Scientist: The target is a DUF2789 domain-containing protein from Pseudomonadota: MNTTQPHFAALFAQLGLPDDDQSIAEFLHKHRSMAQDMRLAEAPYWSASQAAFLREALSQDAEWALVVDQLSKALEAPEASRP

The starting binder is a nanobody, numbered sequentially along its chain: EVQLVESGGGLVQPGGSLRLSCAASGFTFLFYYMYWVRQAPGKGLEWVATINALGLFTYYVDSVKGRFTISRDNAKKSLYLQMNSLRAEDTAVYYCARPKSPLSPSYYFSGDFYYRGQGTLVTVSS

Modelled complex:
């Protein structure tokens, strides 16, 4: 089931990650449980430059802030069917 | 106010090299794909190269692959184009360009809704 927000592809491309729908879905599945206890930018799977991009986006750009917040929520949301 | 200022152009012999620079101000440089585009005398704009925000993905028009390298320094808010093995057909005014929106989906420059500087002239003469 693909629940990709329309702008996730743009965000993933900017971060240097595979940005197709399947790759995004796999990212969300792989990392979903870690987001509960930390801010998205603090997660250990980001490079330093990726983390800096995410922190700056939340502080300075309303368009990116919305997309990054939506990614955080997607990582926190339980899926209806767990593997 | 968005400002893009290109520099580094000049006269060079075929086979030579130049490095172009672009100083950016008036926006959060980190958030944007950046482009180099060029315009040969009497011709339209031609897309040359694209780099993503973190400098991890680069894309080039076929005619410059292997000869040109786009790079960026986000701390200095600067974009660069290293041009090697220059040819007469590379003669053009080169522009640094930014898409209108940071959420623009295209690594490929479409020519719509962009900012650019005043350009820097590169002349390659035999």
């Amino acid at each position: 089931m693909n629940t990709t927000q329309p702008h996730f592809a743009a965000l993933f491309a900017q971060l240097g990650l595979p940005d197709d729908d399947q790759s995004i879905a796999e990212f969300l599945h792989k990392h979903r449980s870690m987001a509960q206890d930390m801010r998205l930018a603090e997660a250990p799977y980001w490079s330093a430059s990726q983390a800096a991009f995410l922190r700056e986006a939340l502080s300075q750009d309303a368009e990116w802030a919305l997309v990054v917040d939506q990614l955080s929520k997607a990582l926190e949301a339980p899926e209806a069917s767990r593997p | 106010e968005v400002q893009l200022v290109e520099s580094g152009g000049g006269l060079v012999q075929p086979g030579g090299s130049l490095r172009l620079s672009c100083a950016a101000s008036g926006f959060t440089f980190l958030f944007y794909y950046m482009y180099w585009v060029r315009q040969a005398p009497g011709k339209g704009l031609e897309w040359v190269a694209t780099i993503n925000a973190l400098g991890l993905f680069t894309y080039y028009v076929d005619s410059v692959k292997g000869r040109f390298t786009i790079s960026r320094d986000n701390a200095k808010k600067s974009l660069y184009l290293q041009m090697n093995s220059l040819r007469a057909e590379d003669t053009a005014v080169y522009y640094c360009a930014r898409p209108k929106s940071p959420l623009s989906p295209s690594y490929y420059f479409s020519g719509d809704f962009y900012y650019r500087g005043q350009g820097t002239l590169v002349t390659v003469s035999s």

Colleague: Every structure and outcome here is a computed prediction, untested by experiment.

Scientist: The first round makes Tyr32→Ala and Phe57→Val in the binder. Tyr32 grazes target Gln14, and Phe57 rests on target Gly16 and Leu17. Is this an improvement?

Colleague: No, it's a predicted step backward, with no reliable bound structure. Trimming two aromatic rings may remove useful packing.

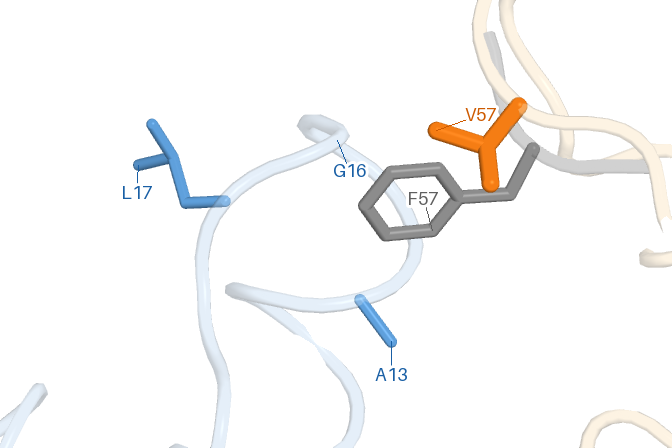
Phe57→Val is shown with the old side chain gray, the new one orange, and target Ala13, Gly16 and Leu17 blue. Dashes in these pictures mark polar contacts in a single prediction; some don't hold up in repeat predictions, and the text doesn't count them.

Scientist: Next come Thr28→Pro and Leu30→Gly. Thr28 brushes target Gln60, while Leu30 lies against target Phe53 and Glu56. Stronger or weaker than the starting design?

Colleague: Weaker, in the prediction, and its placement is uncertain. Glycine has no side chain to cover target Phe53, and either mutation could reshape the binder's CDR1 loop.

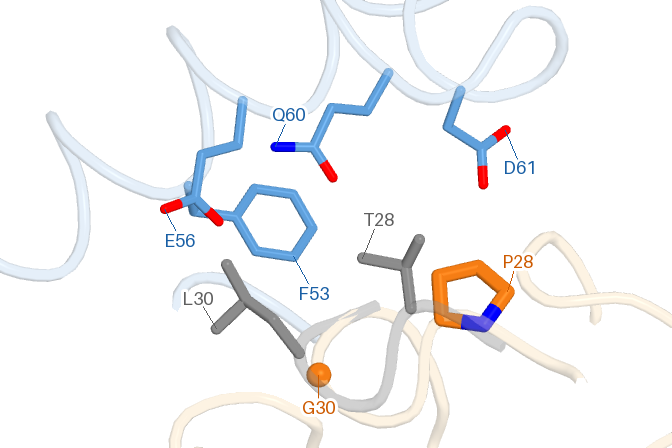
Leu30→Gly and Thr28→Pro appear with target Phe53, Glu56 and Gln60.

Scientist: What about Asn52→Ser with Phe57→Arg, in CDR2? Asn52 hydrogen-bonds to the target backbone at Ala13 and Gln14, and Phe57 covers target Gly16 and Leu17. Worth pursuing?

Colleague: No, it's expected to bind worse. No dependable pose emerges, though serine may be too short to keep those hydrogen bonds.

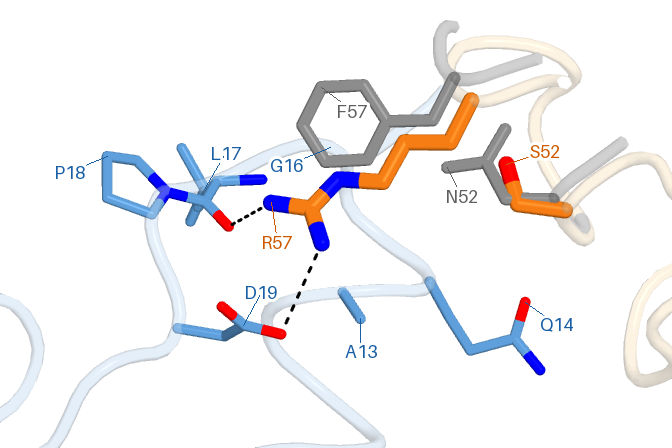
Phe57→Arg and Asn52→Ser appear with target Ala13, Gln14, Gly16 and Leu17.

Scientist: Now take Tyr33→Gln and Leu103→Ile. Tyr33 leans on target Gln14, and Leu103, in CDR3, meets target His7, Glu63 and Trp64. Does this improve on the start?

Colleague: Yes, it's a predicted improvement, and both mutations carry forward. Gln33 hydrogen-bonds to target Gln14, although binder Phe31 loses its backbone bond to that residue. Ile103 keeps leucine's partners. Pairing two amides plausibly helps, but this round doesn't separate the mutations.

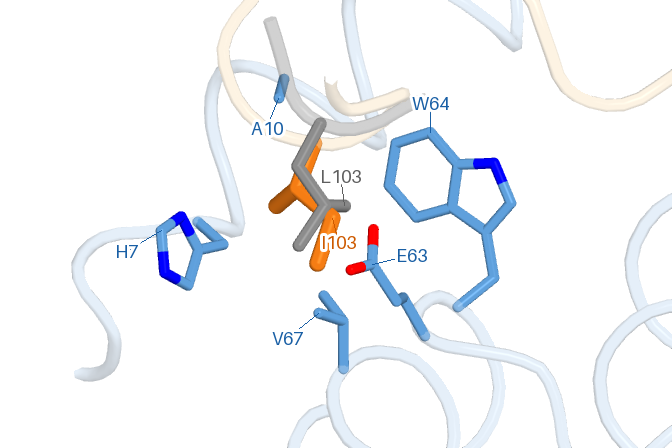
Leu103→Ile appears with target His7, Glu63 and Trp64.

Scientist: Then come Phe31→Tyr and Phe57→Arg. Phe31 nestles among target Phe53, Glu56, Ala57, Gln60, Ala62 and Trp64, and Phe57 sits on target Gly16. Stronger or weaker than the best design so far?

Colleague: Far weaker, as modelled. Tyr31 hydrogen-bonds to the target backbone at Glu56 and Ala57, while Arg57 bonds to it at Leu17 and forms a salt bridge with target Asp19. Binder Thr28 loses its hydrogen bond to target Gln60. The new bonds may not repay the cost of stripping water from polar groups.

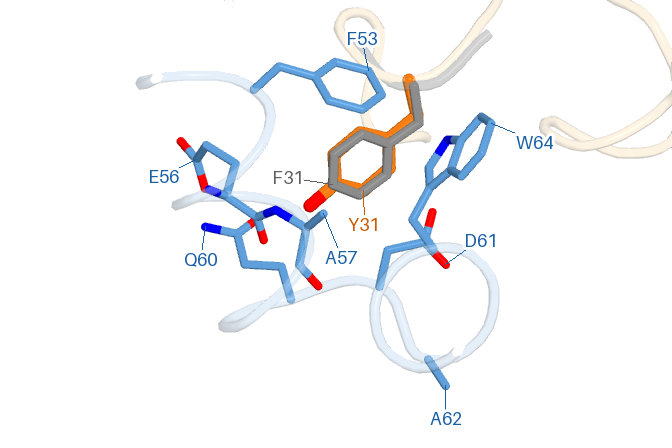
Phe31→Tyr appears with target Phe53, Glu56, Ala57 and Trp64.

Scientist: The next round pairs Leu54→Phe with Pro105→Leu. Leu54 fits against target Leu15, Gln50 and Phe53, and Pro105 skims target Ala10 and Gln14. Is it worth taking further?

Colleague: No, predicted binding is much worse, with no trustworthy pose. The ring may be too bulky for leucine's niche, or losing proline may loosen CDR3.

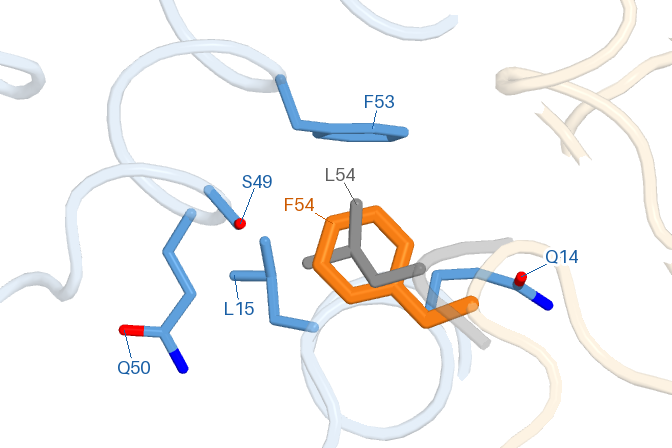
Leu54→Phe appears with target Leu15, Gln50 and Phe53.

Scientist: Consider Phe57→Asn and Ile103→Leu. Phe57 contacts target Gly16, and Ile103 contacts target His7, Glu63 and Trp64. An improvement?

Colleague: Yes, the prediction improves, and both are kept. Asn57 only grazes target Ala13 and Gly16. The restored Leu103 lies against target Trp64 and Val67, while binder Ser101 loses a hydrogen bond to target Glu63. Leucine may suit that hydrophobic patch, and the ring at binder position 57 seems dispensable.

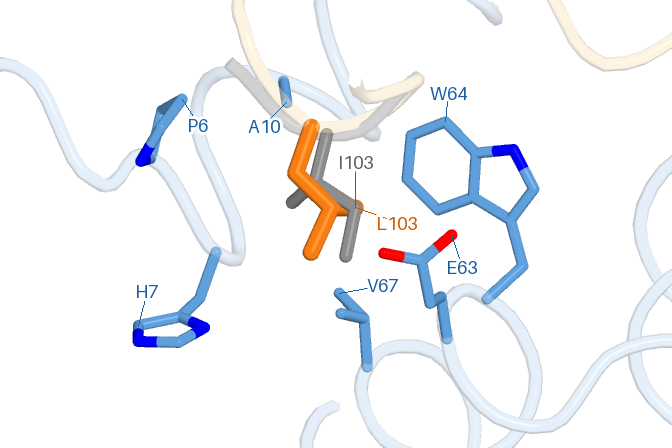
Ile103→Leu appears with target His7, Glu63, Trp64 and Val67.

Scientist: Next are Gln33→Thr, Ala53→Phe and Ser104→Trp. Gln33 and the backbone of Ala53 hydrogen-bond to target Gln14, while Ser104 has no lasting contact. Stronger or weaker?

Colleague: Much weaker, by prediction, and the binder can't be placed with confidence. Two large rings may crowd the interface, particularly around target Gln14.

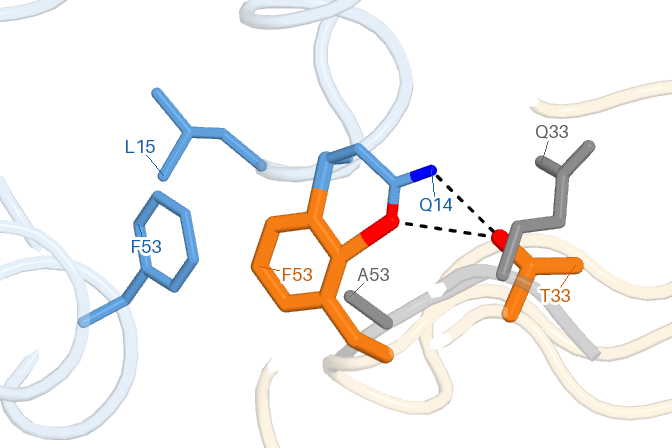
Ala53→Phe and Gln33→Thr appear with target Gln14, Leu15 and Phe53.

Scientist: What of Gln33→Thr, Asn52→Ile and Leu103→Phe? Gln33 bonds to target Gln14, Asn52 holds the target backbone there and at Ala13, and Leu103 touches target Trp64 and Val67. Worth pursuing?

Colleague: No, it's expected to bind far worse. Thr33 keeps a bond to target Gln14, and Phe103 adds target His7, Ala10 and Glu63, but Ile52 makes only glancing contact. Its side chain cannot hydrogen-bond, a loss that may outweigh the broader packing.

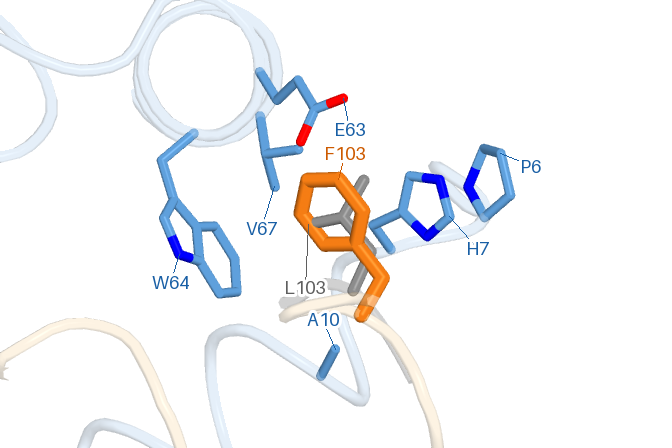
Leu103→Phe appears with target His7, Ala10, Trp64 and Val67.

Scientist: Now come Leu30→Gly, Leu54→His and Ser106→Arg. Both leucines press on target Phe53 and its surroundings, while Ser106 has no stable partner. Does this beat the best design so far?

Colleague: No, it's a large predicted step backward, without a reliable pose. Removing one leucine side chain and making the other polar probably leaves target Phe53 poorly covered.

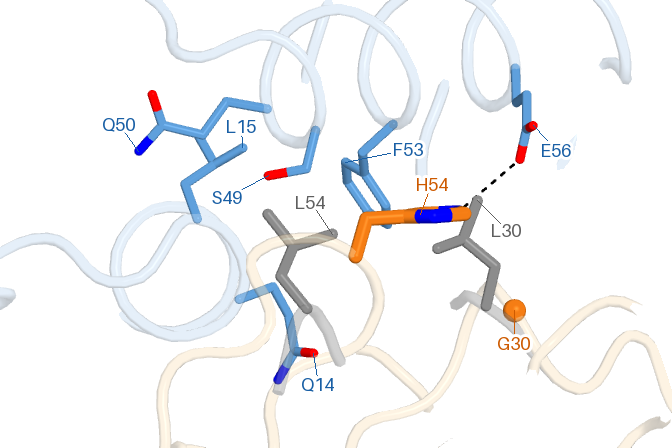
Leu54→His and Leu30→Gly appear with target Leu15, Gln50, Phe53 and Glu56.

Scientist: Take Thr28→Gln and Gln33→Tyr. Thr28 hydrogen-bonds to target Gln60, and Gln33 to target Gln14. Is the variant stronger or weaker?

Colleague: Far weaker, as computed. Gln28 just brushes target Gln60 and Ala62, and Tyr33 rests on target Gln14 without bonding. Losing both hydrogen bonds is the likely cost, even though binder Ala53 now reaches target Phe53.

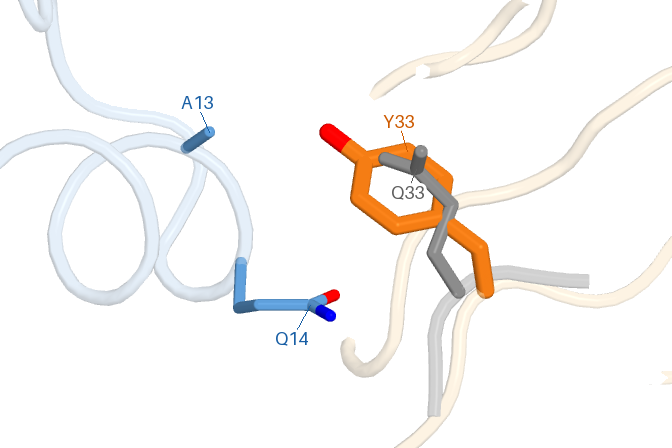
Gln33→Tyr appears with target Ala13 and Gln14.

Scientist: And Ala53→Val with Ser104→Phe? Ala53 sits against target Gln14 and bonds to it through its own backbone, while Ser104 lacks a steady contact. Is that worth following up?

Colleague: No, modelled binding is much worse. Val53 keeps the bond and adds target Phe53, Phe104 meets target His7, and binder Leu103 gains target Glu63. These contacts don't explain the drop.

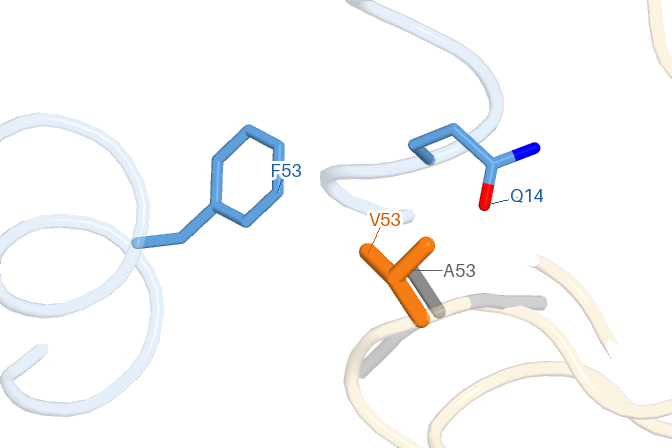
Ala53→Val appears with target Gln14 and Phe53.

Scientist: This round combines Asn52→Arg and Ala53→Val. Both old residues bond to target Gln14, and Asn52 also to target Ala13. Is it an improvement?

Colleague: No, it's a predicted setback. Arg52 touches both target residues without hydrogen-bonding, Val53 again adds target Phe53, and binder Leu56 leaves target Gly16. The missing bonds may matter, though valine could share the blame.

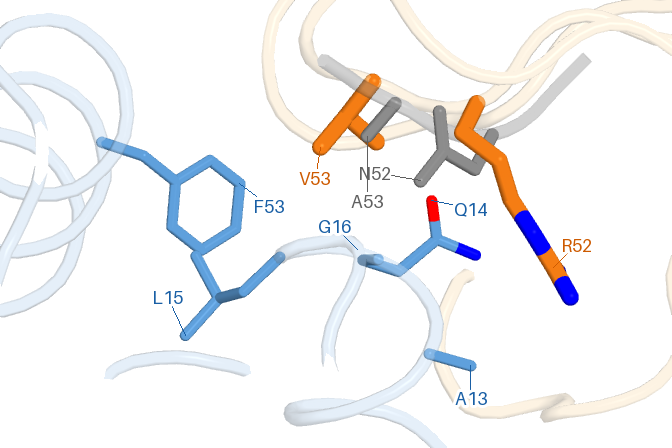
Asn52→Arg and Ala53→Val appear with target Ala13, Gln14, Gly16 and Phe53.

Scientist: Next are Gln33→Asn, Asn57→Ala and Ser106→Asn. Gln33 bonds to target Gln14, Asn57 skims target Ala13 and Gly16, and Ser106 has no regular partner. Stronger or weaker?

Colleague: Weaker, the prediction says. Asn33 bonds to target Gln14 through both side chain and backbone, and binder Pro102 adds a backbone bond to it. Neither Ala57 nor Asn106 holds a contact. The cause is unclear, but extra hydrogen bonds evidently guarantee nothing.

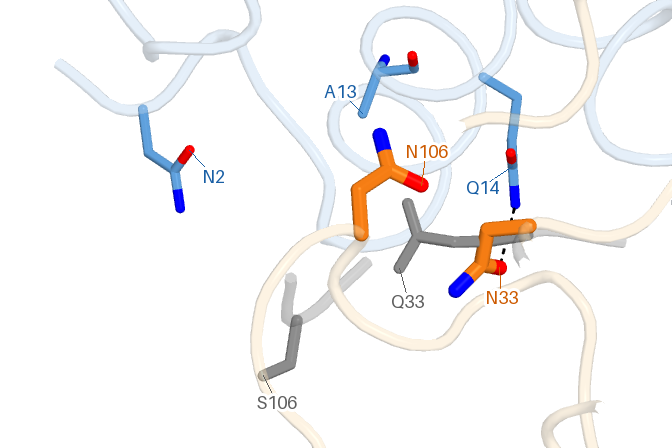
Gln33→Asn and Ser106→Asn appear with target Asn2, Ala13 and Gln14.

Scientist: How about Leu54→Tyr and Leu103→Ile? Leu54 contacts target Leu15, Gln50 and Phe53, and Leu103 contacts target Trp64 and Val67. Worth pursuing?

Colleague: No, expected binding is far worse, and the pose is unresolved. Ile103 features in an earlier improvement, so suspicion falls on Tyr54, another ring in a space that seems to suit leucine.

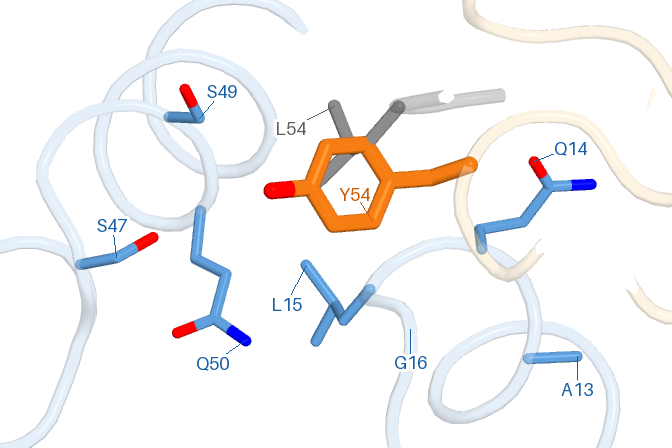
Leu54→Tyr appears with target Leu15, Ser49 and Gln50.

Scientist: Then come Phe31→Leu, Pro105→Ile and Tyr108→Glu. Phe31 touches target Phe53, Glu56, Ala57, Gln60, Asp61 and Trp64. Pro105 meets target Ala10, and Tyr108 has no persistent contact. Does this improve on the best design so far?

Colleague: Yes, it's a predicted improvement, and all three carry forward. Leu31 gives up target Gln60 and Asp61 but keeps the rest, including a backbone hydrogen bond to Trp64. Ile105 spans target Ala9 and Ala10, while Glu108 finds no steady partner. Binder Thr28, Ala53 and Leu103 gain packing against target Gln60, Phe53 and Glu63, respectively. The loops may settle more snugly, though no single mutation can take the credit.

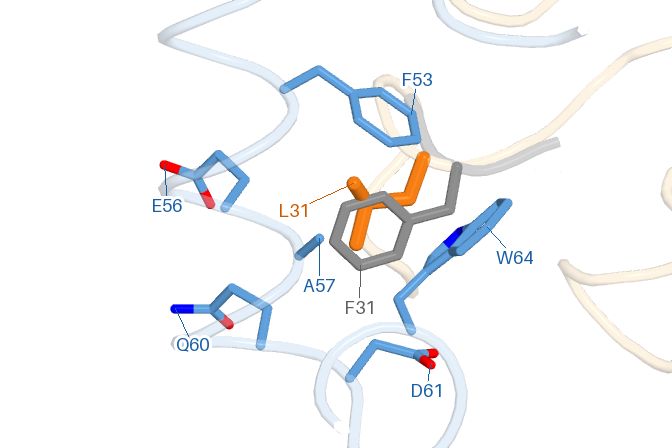
Phe31→Leu appears with target Phe53, Glu56, Ala57 and Trp64.

Scientist: Consider Leu103→Ser and Ser106→Asp. Leu103 lies across target Glu63, Trp64 and Val67, and Ser106 still lacks a stable contact. Stronger or weaker?

Colleague: Weaker, as modelled. Ser103 no longer reaches target Val67, and Asp106 has no lasting partner. Binder Pro102 loses target Glu63, and binder Ile105 loses target Ala9. A small polar residue probably anchors CDR3 less well on this hydrophobic patch, though the added charge could contribute.

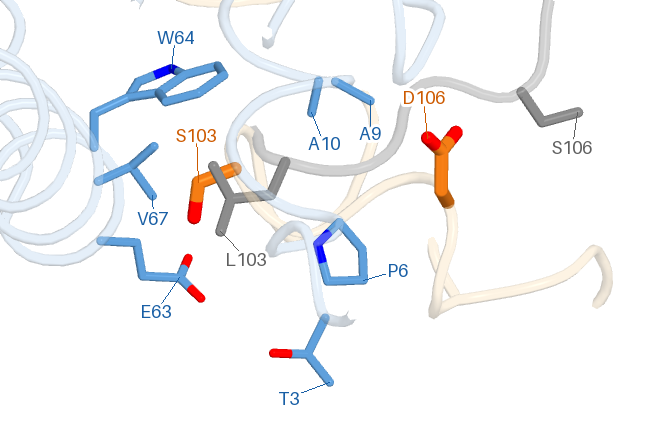
Leu103→Ser and Ser106→Asp appear with target Ala9, Glu63, Trp64 and Val67.

Scientist: Now take Leu31→Met, Ala53→Ser and Asn57→Tyr. Leu31 sits among target Phe53, Glu56, Ala57 and Trp64, Ala53 bonds to target Gln14, and Asn57 grazes target Ala13 and Gly16. Worth taking further?

Colleague: No, it's predicted to bind worse. Met31 adds target Asp61, Ser53 adds a side-chain hydrogen bond to target Gln14, and Tyr57 bonds to the backbone of target Gly16. The contacts don't account for the decline, though burying a hydroxyl or immobilizing methionine may be costly.

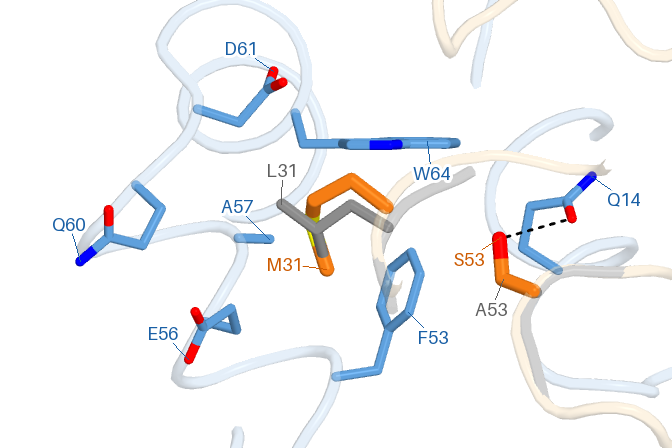
Leu31→Met and Ala53→Ser appear with target Gln14, Phe53, Asp61 and Trp64.

Scientist: Which design comes out best overall?

Colleague: The one carrying Phe31→Leu, Tyr33→Gln, Phe57→Asn, Pro105→Ile and Tyr108→Glu, with Leu103 restored. It's predicted to bind far better than the start, and confidence in its modelled interface is moderate.

Its sequence is: EVQLVESGGGLVQPGGSLRLSCAASGFTFLLYQMYWVRQAPGKGLEWVATINALGLNTYYVDSVKGRFTISRDNAKKSLYLQMNSLRAEDTAVYYCARPKSPLSISYEFSGDFYYRGQGTLVTVSS

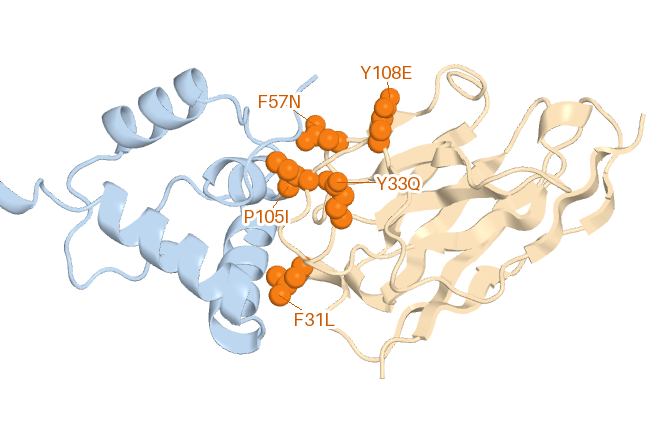
The whole final complex shows the target in pale blue and the binder in pale orange, with side chains that differ from the start as orange spheres.

Scientist: So what does this target want from a binder?

Colleague: The predictions favor hydrogen bonds centred on target Gln14, supplied by amide side chains at binder positions 33 and 52 and the backbone of a small Ala53. Around that centre they favor aliphatic packing: binder Leu30, Leu31 and Leu54 around target Phe53, binder Leu103 on target Trp64 and Val67, and binder Ile105 over target Ala9 and Ala10. Binder position 57 can make do with a lightly touching asparagine.

They disfavor binders with rings at 54, anything larger than alanine at 53, glycine at 30, serine at 103, or a replacement for Asn52. Those mutations all come with others, so each warning is an inference. Throughout, the predictions seem to reward a close fit more than added bulk or extra polar contacts.